The part of this target that the binder covered was a greasy strip along its helices, fringed with charged side chains, with the tail end of the chain lying at one edge. A good partner had to fill the strip and answer the charges around it. The target was a protein annotated as involved in cell division, from the bacterial order Cytophagales, and the stretch we worked with may be only one domain of it.

Target sequence: MMEKQEVLQLHERLNERFFGASGLRDERALEAALARPLASFGGDELYPGPLEKAAALAESLTKNHPFVEGNMRTAYVLMRLQLLEAGLDLSAGEEERQQLMLALATSRMHYSQLLAWLQQHTKRAP

The binder was a nanobody, numbered here straight along its chain rather than by an antibody scheme.

Starting nanobody: QVQLVESGGGLVQPGRSLRLSCAASGYTSGAALWAWYRQAPGKQRELVASIVGDRYTYYADSVKGRFTISRDNGKNTVYLQMNSLKPEDTAVYYCNVDFNDYWGQGTQVTVSS

Predicted complex (target, then binder):
């Protein structure tokens, strides 16, 4: 899992320019989104597997809207990196990936829907 | 738009090395993530290696220990150093930035006796 400063650097590079005053709109919203996949209750992880963690991360980044712009793109890239660190990658075609990115950009996909989508469109990374 | 130009491929004998280069244009501050993919005849394009920033790297199991991805911080360029090449590495190699769906023409690598 990338740390906050590394996520900020990634976001800046993905978003070649800042929109308005800065790229970061709400630092606490970013910290909350990055913390969610690691959340536990009573010693048990709420998001125990790599698909659960990736879905939680992507939903929280798009829902919490921590950046002025580029929240969907940052969420998508971080989700894919989370999967790769676990030896997984997307198996979806270009059209399916574009539809996912649109759903993330419009915040129309809840955690459970995103998890179900990942379960159907993820394979072992070669 | 981002434009990607791969180079450095060729025909080599097994056990030899090649170094691939990829230049990206249309980015002002450089790509956040670089990746190399390859596509062998009759197969789907597969991820070979990726790098985020200067240090977060991924390698496919089939190339671990033999291939090294690196980037030039002052140039919008990524490299793939391919050592101990095997016939199974024969493919067209493509670079990619930020997981986008735009692809260049690629560079052919052929490893053959």

In the starting model, the binder's F99 sat at the heart of the strip, against the target's V77, R80, L81 and L84. Binder residues L33 and V52 also met L81, while A32 rested on R13 and L14. Around the rim, binder R55 formed a salt bridge with target E6, and binder D101 formed one with target R97. Near the tail, binder Y58 covered L84 and A125.

Every structure and every binding effect described here was computed, not measured, and whether any of these nanobodies really binds is unknown. The start was our first baseline, and each mutant was compared with the baseline of its moment.

## Mutant 1: position 30

The replacement was G to E at position 30, in the binder's first loop. G30 has no side chain, and it only grazed the target's R13. The mutant was predicted to be strongly deleterious, so the baseline stayed put. No trustworthy placement on the target came back. E carries the opposite charge to R13, so charge alone would not have foretold this; perhaps there was little room for a side chain.

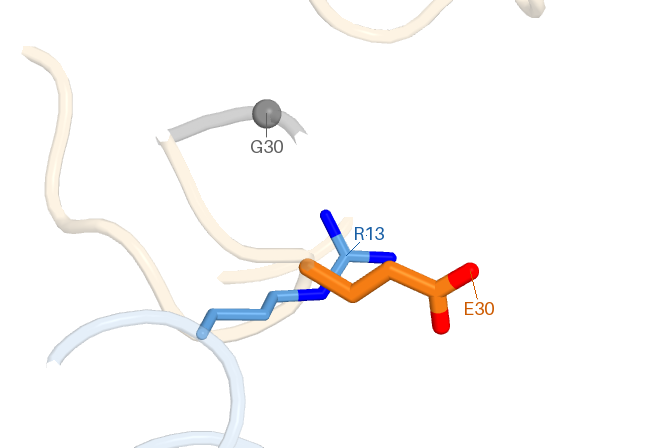
G to E at position 30, with the old side chain gray, the new one orange and target residue R13 blue, the mutant laid onto the earlier design's pose. The close-ups each come from a single predicted structure, whose polar contacts are dashed; a bond that most other predictions lack is treated as absent in the text.

## Mutant 2: positions 32 and 99

Two replacements came together: A to Y at position 32 and F to I at position 99. A32 lay against target R13 and L14, and F99 filled the strip formed by V77, R80, L81 and L84. Computed binding went down sharply, and the baseline was kept. The model no longer placed the binder with confidence. One swap added bulk and the other removed an aromatic ring, and this pair could not tell us which mattered.

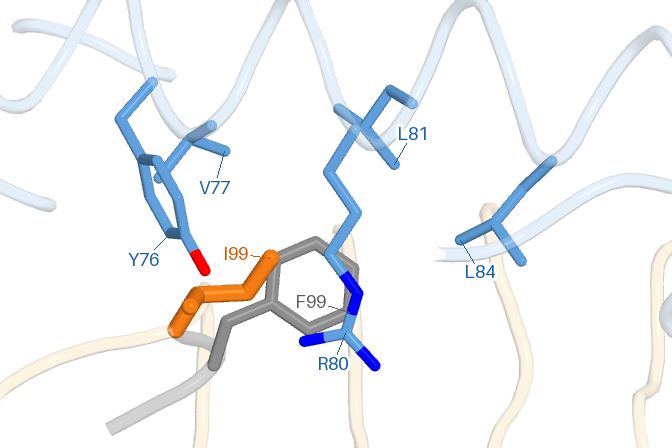
F to I at position 99, with target residues Y76, V77, R80, L81 and L84.

## Mutant 3: positions 28 and 98

Here we had T to I at position 28 and D to Y at position 98. T28 brushed target E16 from the first loop, while D98, in the third loop, packed against L14. The pair was predicted to diminish binding by a wide margin, and neither replacement was carried forward. The predicted complex lost its definition, so there were no new contacts to read. I at 28 put a greasy side chain near a charged residue, a plausible liability, but the blame could not be divided.

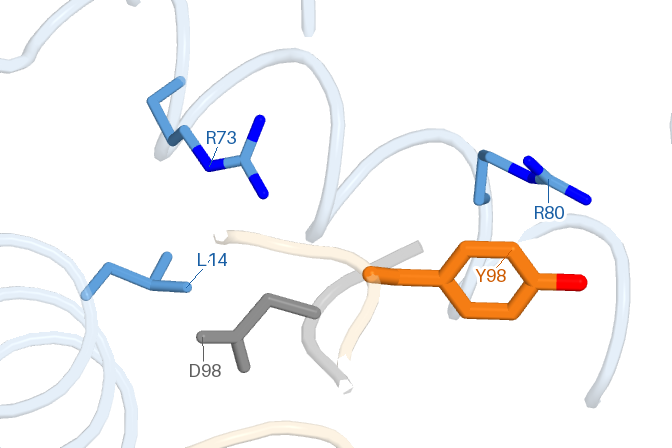
D to Y at position 98, with target residues L14, R73 and R80, the mutant laid onto the earlier design's pose.

## Mutant 4: positions 56 and 58

The replacements were Y to T at position 56 and Y to F at position 58, both in the second loop. Y56 packed on target M2, and Y58 on L84 and A125. This time the modelled interaction got stronger, and both replacements entered the baseline. T56 held no lasting contact, but F58 kept its two partners and added P126, and binder V2 now rested on target R17. Losing a hydroxyl may have suited F58's greasy surroundings, though the two swaps were never separated.

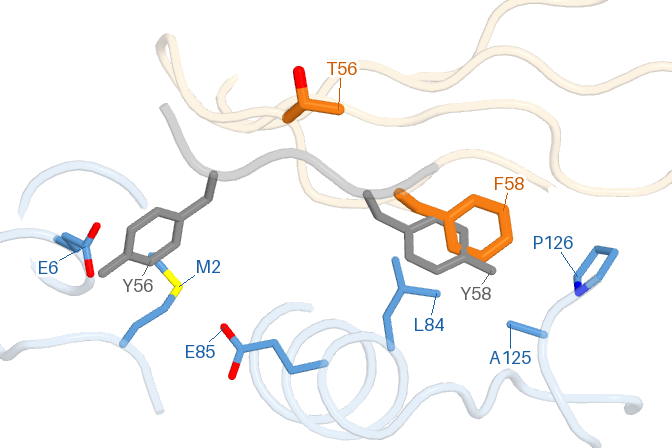
Y to T at position 56 and Y to F at position 58, with target residues M2, E6, L84, E85, A125 and P126.

## Mutant 5: positions 98 and 99

Next came D to L at position 98 and F to L at position 99. In the new baseline, D98 packed on target L14 and R17 and formed a salt bridge with R17; F99 packed on V77, R80 and L81. The double change was predicted to be severely harmful, and the baseline held. The binder had no dependable pose. L cannot carry the charge that paired with R17, and it is not aromatic like F, so either loss could have contributed.

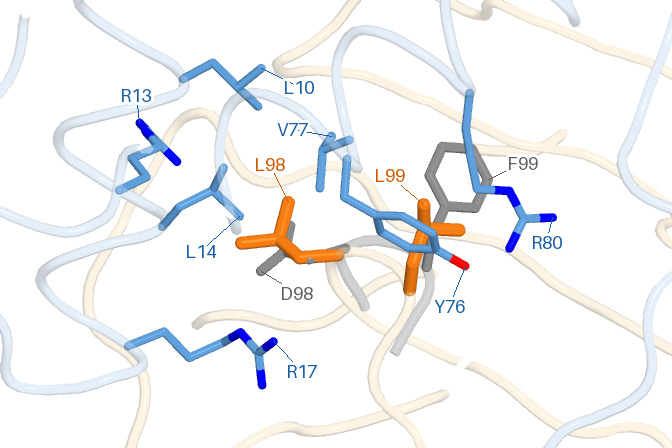
D to L at position 98 and F to L at position 99, with target residues L10, R13, L14, R17, Y76, V77 and R80, the mutant laid onto the earlier design's pose.

## Mutant 6: position 29

A single replacement: S to A at position 29. S29 hydrogen-bonded to target E16. Removing that one hydroxyl was predicted to weaken binding greatly, so S29 stayed. A29 merely grazed E16, and F58 let go of P126 some way off. The likely reason is simple: A's side chain cannot hydrogen-bond.

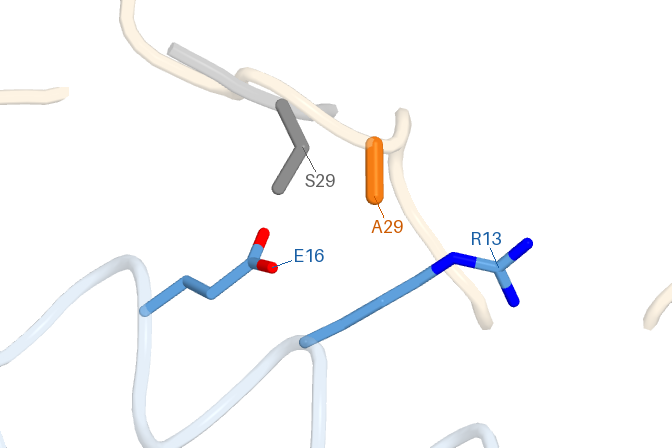
S to A at position 29, with target residues R13 and E16.

## Mutant 7: positions 30 and 33

This mutant combined G to L at position 30 with L to K at position 33. G30 skimmed target R13, while L33 packed on L81. The modelled interaction became far weaker, and the baseline was unchanged. The binder's placement could not be relied on. A charged K facing a greasy L81 is a likely problem, but position 30 had changed too.

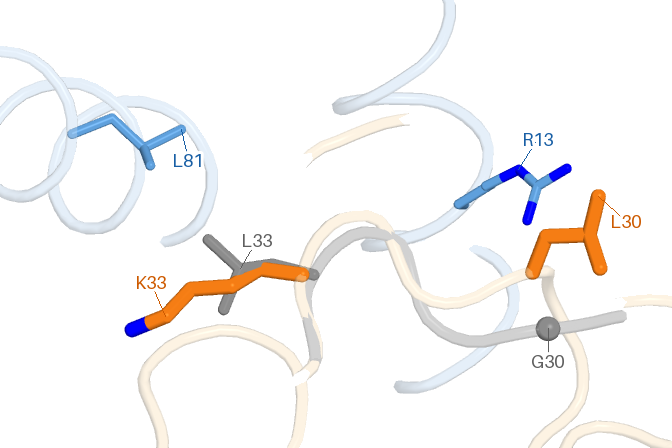
G to L at position 30 and L to K at position 33, with target residues R13 and L81, the mutant laid onto the earlier design's pose.

## Mutant 8: positions 28 and 58

Now T to I at position 28 was joined by F to Y at position 58, which restored the starting residue there. T28 hydrogen-bonded to target E16, and F58 covered L84, A125 and P126. Computed binding fell a long way, and neither replacement was kept. The model settled on no convincing arrangement. I has no polar group to offer E16, which may have counted, but the return to Y clouded the reading.

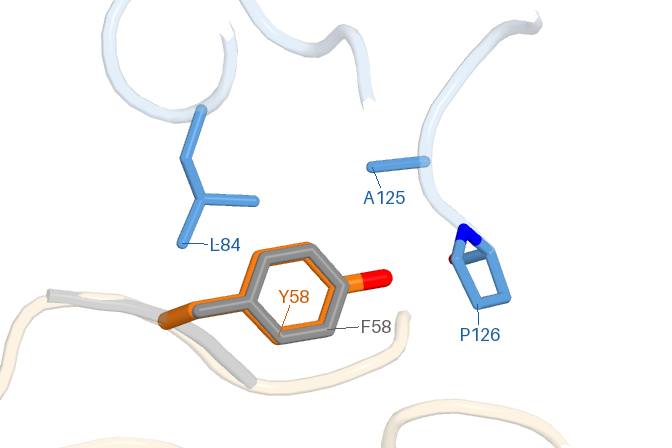
F to Y at position 58, with target residues L84, A125 and P126, the mutant laid onto the earlier design's pose.

## Mutant 9: position 31

The replacement was A to R at position 31. A31 lightly touched target R13. It was predicted to be highly deleterious, and A31 remained. Confidence in the docked position vanished. R brought a second positive charge close to R13, so repulsion is a reasonable suspicion.

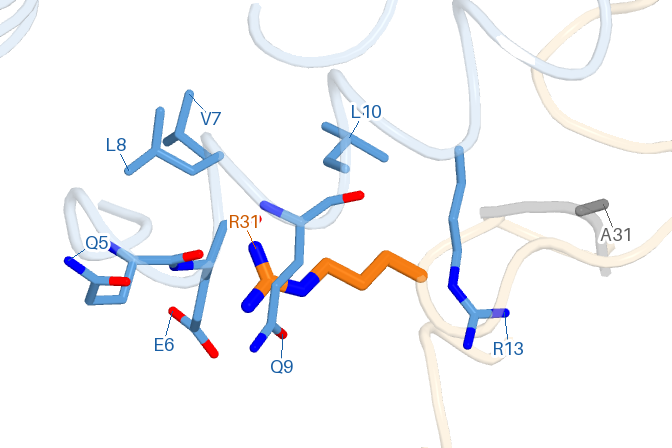
A to R at position 31, with target residues Q5, E6, V7, L8, Q9, L10 and R13, the mutant laid onto the earlier design's pose.

## Mutant 10: positions 32 and 98

A to I at position 32 came with D to E at position 98. A32 packed on target L10, R13 and L14; D98 packed on L14 and R17 and held its salt bridge with R17. The pair was predicted to diminish binding heavily, leaving the baseline in place. I32 kept L10 and R13 but lost L14. E98 only skimmed L10, R13, L14 and V77, without the salt bridge, while F58 left P126 and D101 no longer packed on E94. E has D's charge on a longer side chain, so length may have mattered here.

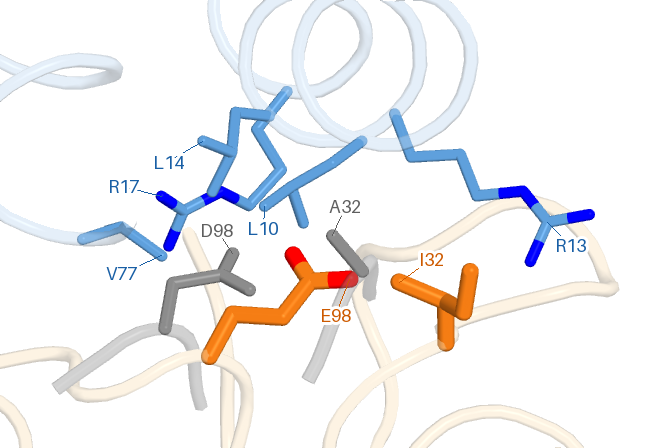
A to I at position 32 and D to E at position 98, with target residues L10, R13, L14, R17 and V77.

## Mutant 11: position 32

Then A to I at position 32 was tried by itself. A32 still packed on target L10, R13 and L14. Alone, the replacement was predicted to be very harmful, and A32 stayed. The complex had no pose worth trusting. I is bulkier than A, and the space here was probably too small for it.

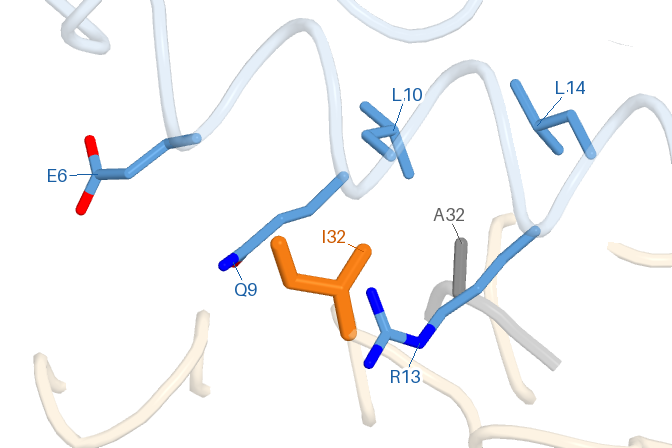
A to I at position 32, with target residues E6, Q9, L10, R13 and L14.

## Mutant 12: position 27

The replacement was Y to D at position 27, where Y27 lay against target R17. Computed binding dropped steeply, and the baseline kept its Y. No firm placement emerged. D could in principle attract R17, so charge does not explain the result; losing the large aromatic surface might.

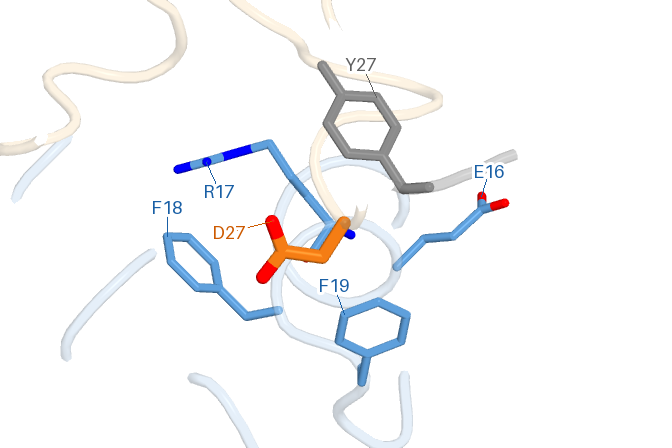
Y to D at position 27, with target residues E16, R17, F18 and F19, the mutant laid onto the earlier design's pose.

## Mutant 13: position 99

F to L at position 99 now stood alone. F99 packed on target V77, R80 and L81. The modelled interaction got much weaker, and F99 was retained. The predicted pose was again unreliable. Since L is greasy too, the likely loss was F's broad, flat ring.

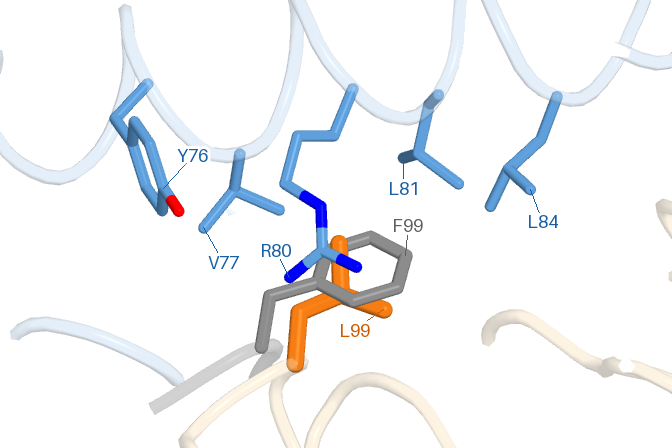
F to L at position 99, with target residues Y76, V77, R80, L81 and L84.

## Mutant 14: positions 28 and 98

T to V at position 28 was paired with D to S at position 98. T28 hydrogen-bonded to target E16, and D98 packed on L14 and R17 with its salt bridge to R17. Together they were predicted to be profoundly deleterious, and the baseline stood. The model could not fix the binder in place. V gave up a polar group and S gave up a charge; which loss weighed more was left open.

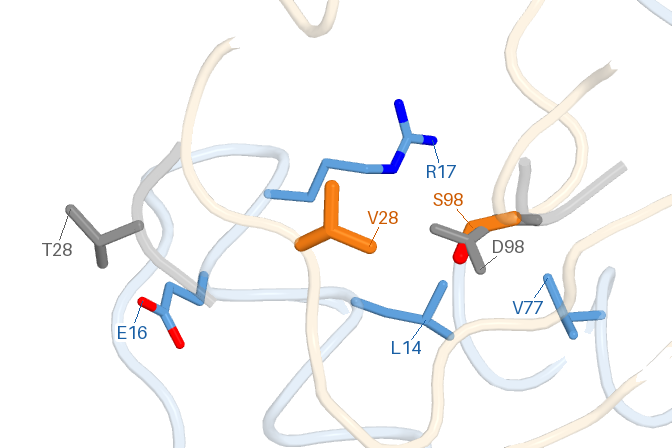
T to V at position 28 and D to S at position 98, with target residues L14, E16, R17 and V77, the mutant laid onto the earlier design's pose.

## Mutant 15: position 98

D to Y at position 98 returned, this time without a partner. D98 still had its packing on target L14 and R17 and its salt bridge with R17. The replacement was predicted to boost binding, and Y98 joined the baseline. Its side chain packed on L10 and L14 and hydrogen-bonded to L14's backbone. The backbone of T28 gained a hydrogen bond to E16, although A32 lost L14. A large aromatic side chain probably suited the two leucines well enough to outweigh the lost salt bridge.

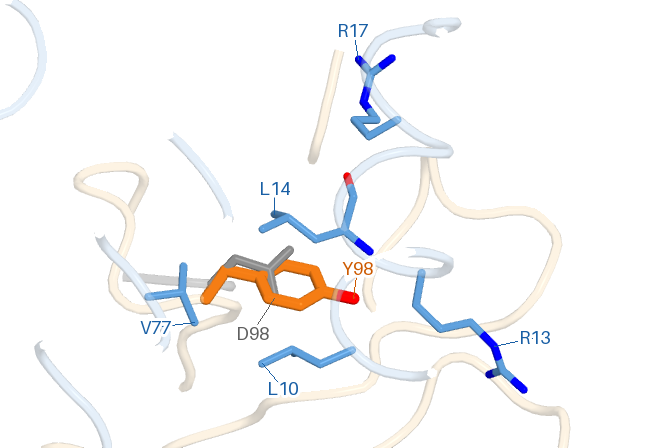
D to Y at position 98, with target residues L10, R13, L14, R17 and V77.

## Mutant 16: positions 30 and 99

The replacements were G to Q at position 30 and F to E at position 99. G30's backbone hydrogen-bonded to target R13, and F99 packed on V77, R80, L81 and L84. Binding was predicted to suffer badly, and both old residues stayed. The binder's position was left unresolved. A charged E in a mostly greasy strip is a likely culprit, though Q at 30 may have added to the damage.

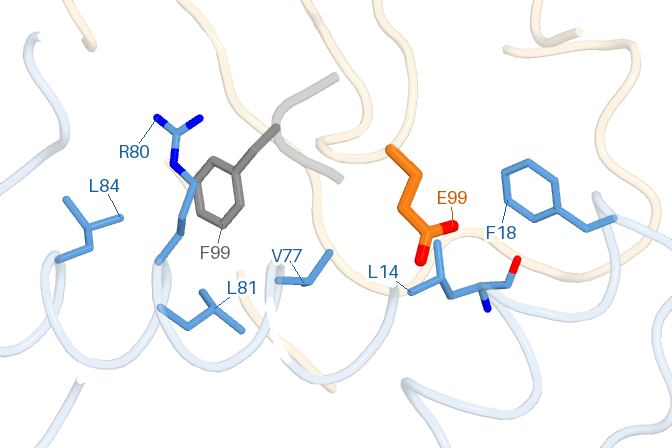
F to E at position 99, with target residues L14, F18, V77, R80, L81 and L84, the mutant laid onto the earlier design's pose.

## Mutant 17: positions 58 and 101

F to W at position 58 came with D to F at position 101. F58 packed on target L84, A125 and P126. D101 formed a salt bridge with R97 while sitting close to E94, which shares its negative charge. Computed binding went down by a large amount, so the baseline survived intact. No pose could be trusted. F cannot replace the salt bridge to R97, but the larger W may also have hurt.

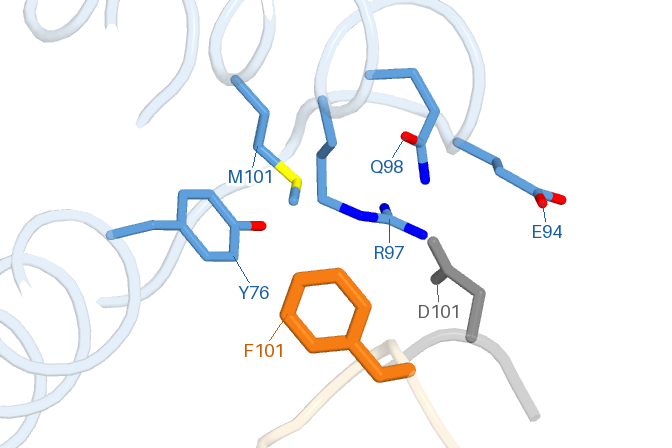
D to F at position 101, with target residues Y76, E94, R97, Q98 and M101, the mutant laid onto the earlier design's pose.

## Mutant 18: positions 50 and 100

Here S to T at position 50 was combined with N to S at position 100. S50 barely reached target L84, and N100 had no lasting contact. The pair was predicted to be beneficial, and both replacements were carried forward. T50 still only grazed L84, and S100 now skimmed R17. Elsewhere, binder A60 packed on P126, while R55 lost a salt bridge with E85. These small shifts do not really explain the gain, and neither swap can claim it.

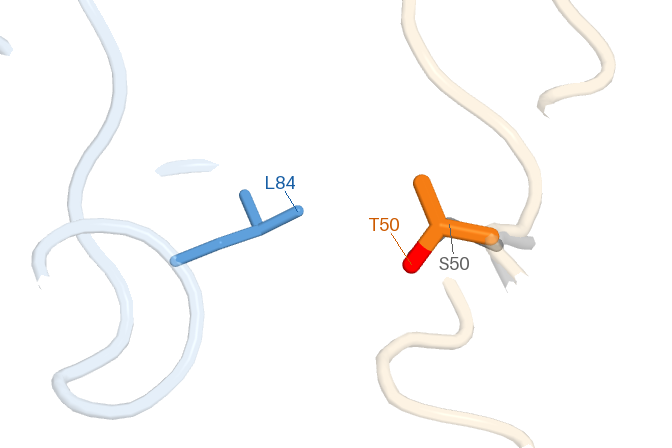
S to T at position 50, with target residue L84.

## Mutant 19: positions 101 and 102

This one joined D to H at position 101 with Y to Q at position 102. D101 held its salt bridge with target R97, close to E94, and Y102 packed on R17. The mutant was predicted to be gravely harmful, and neither replacement was adopted. The modelled complex lost its confident arrangement. H lacks D's negative charge and Q lacks Y's ring, so both losses remain suspects.

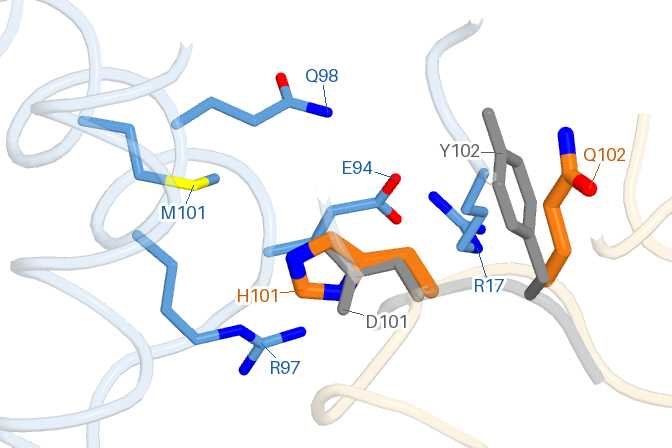
D to H at position 101 and Y to Q at position 102, with target residues R17, E94, R97, Q98 and M101, the mutant laid onto the earlier design's pose.

## Where the design ended up

The last baseline, the strongest of all by prediction, came from mutant 18. It carried T50, T56, F58, Y98 and S100, and its computed binding was far better than the start's.

Final nanobody: QVQLVESGGGLVQPGRSLRLSCAASGYTSGAALWAWYRQAPGKQRELVATIVGDRTTFYADSVKGRFTISRDNGKNTVYLQMNSLKPEDTAVYYCNVYFSDYWGQGTQVTVSS

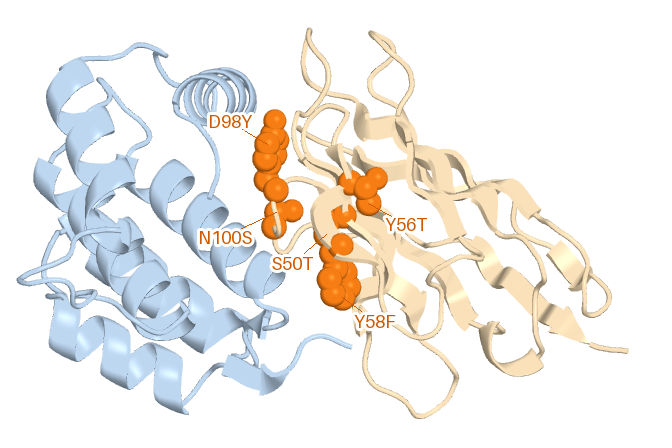
The whole final complex, with the target pale blue, the binder pale orange, and the side chains that differ from the start as orange spheres.

## What this target wants from a binder

At the center, the predictions favored an aromatic F at binder position 99, against the target's V77, R80, L81 and L84. Even L alone was costly there, and I and E failed in pairs. Beside it, Y at 98 suited L10 and L14, and its gain was seen in isolation. L33 met L81, and K there failed, though only alongside a change at 30.

The first loop called for small residues and well-placed polar ones. G30, A31 and A32 tolerated none of the larger side chains we tried, though some of those came in pairs. S29 needed its hydroxyl near E16. T28 probably served the same neighbor, but its greasy substitutes were never tested alone. Y27 was worth keeping against R17.

At the rim, a negative D101 facing R97 looked valuable, and Y102 packed on R17, though both were tested only in pairs. Near the tail, F58 covered L84, A125 and P126; Y and W there appeared only in failing pairs.

So the predictions favored aromatic side chains over the greasy strip, compact residues beside R13, and a negative charge for R97. They advised against bulk at 30 to 32, added positive charge near R13, and trading away F99's ring.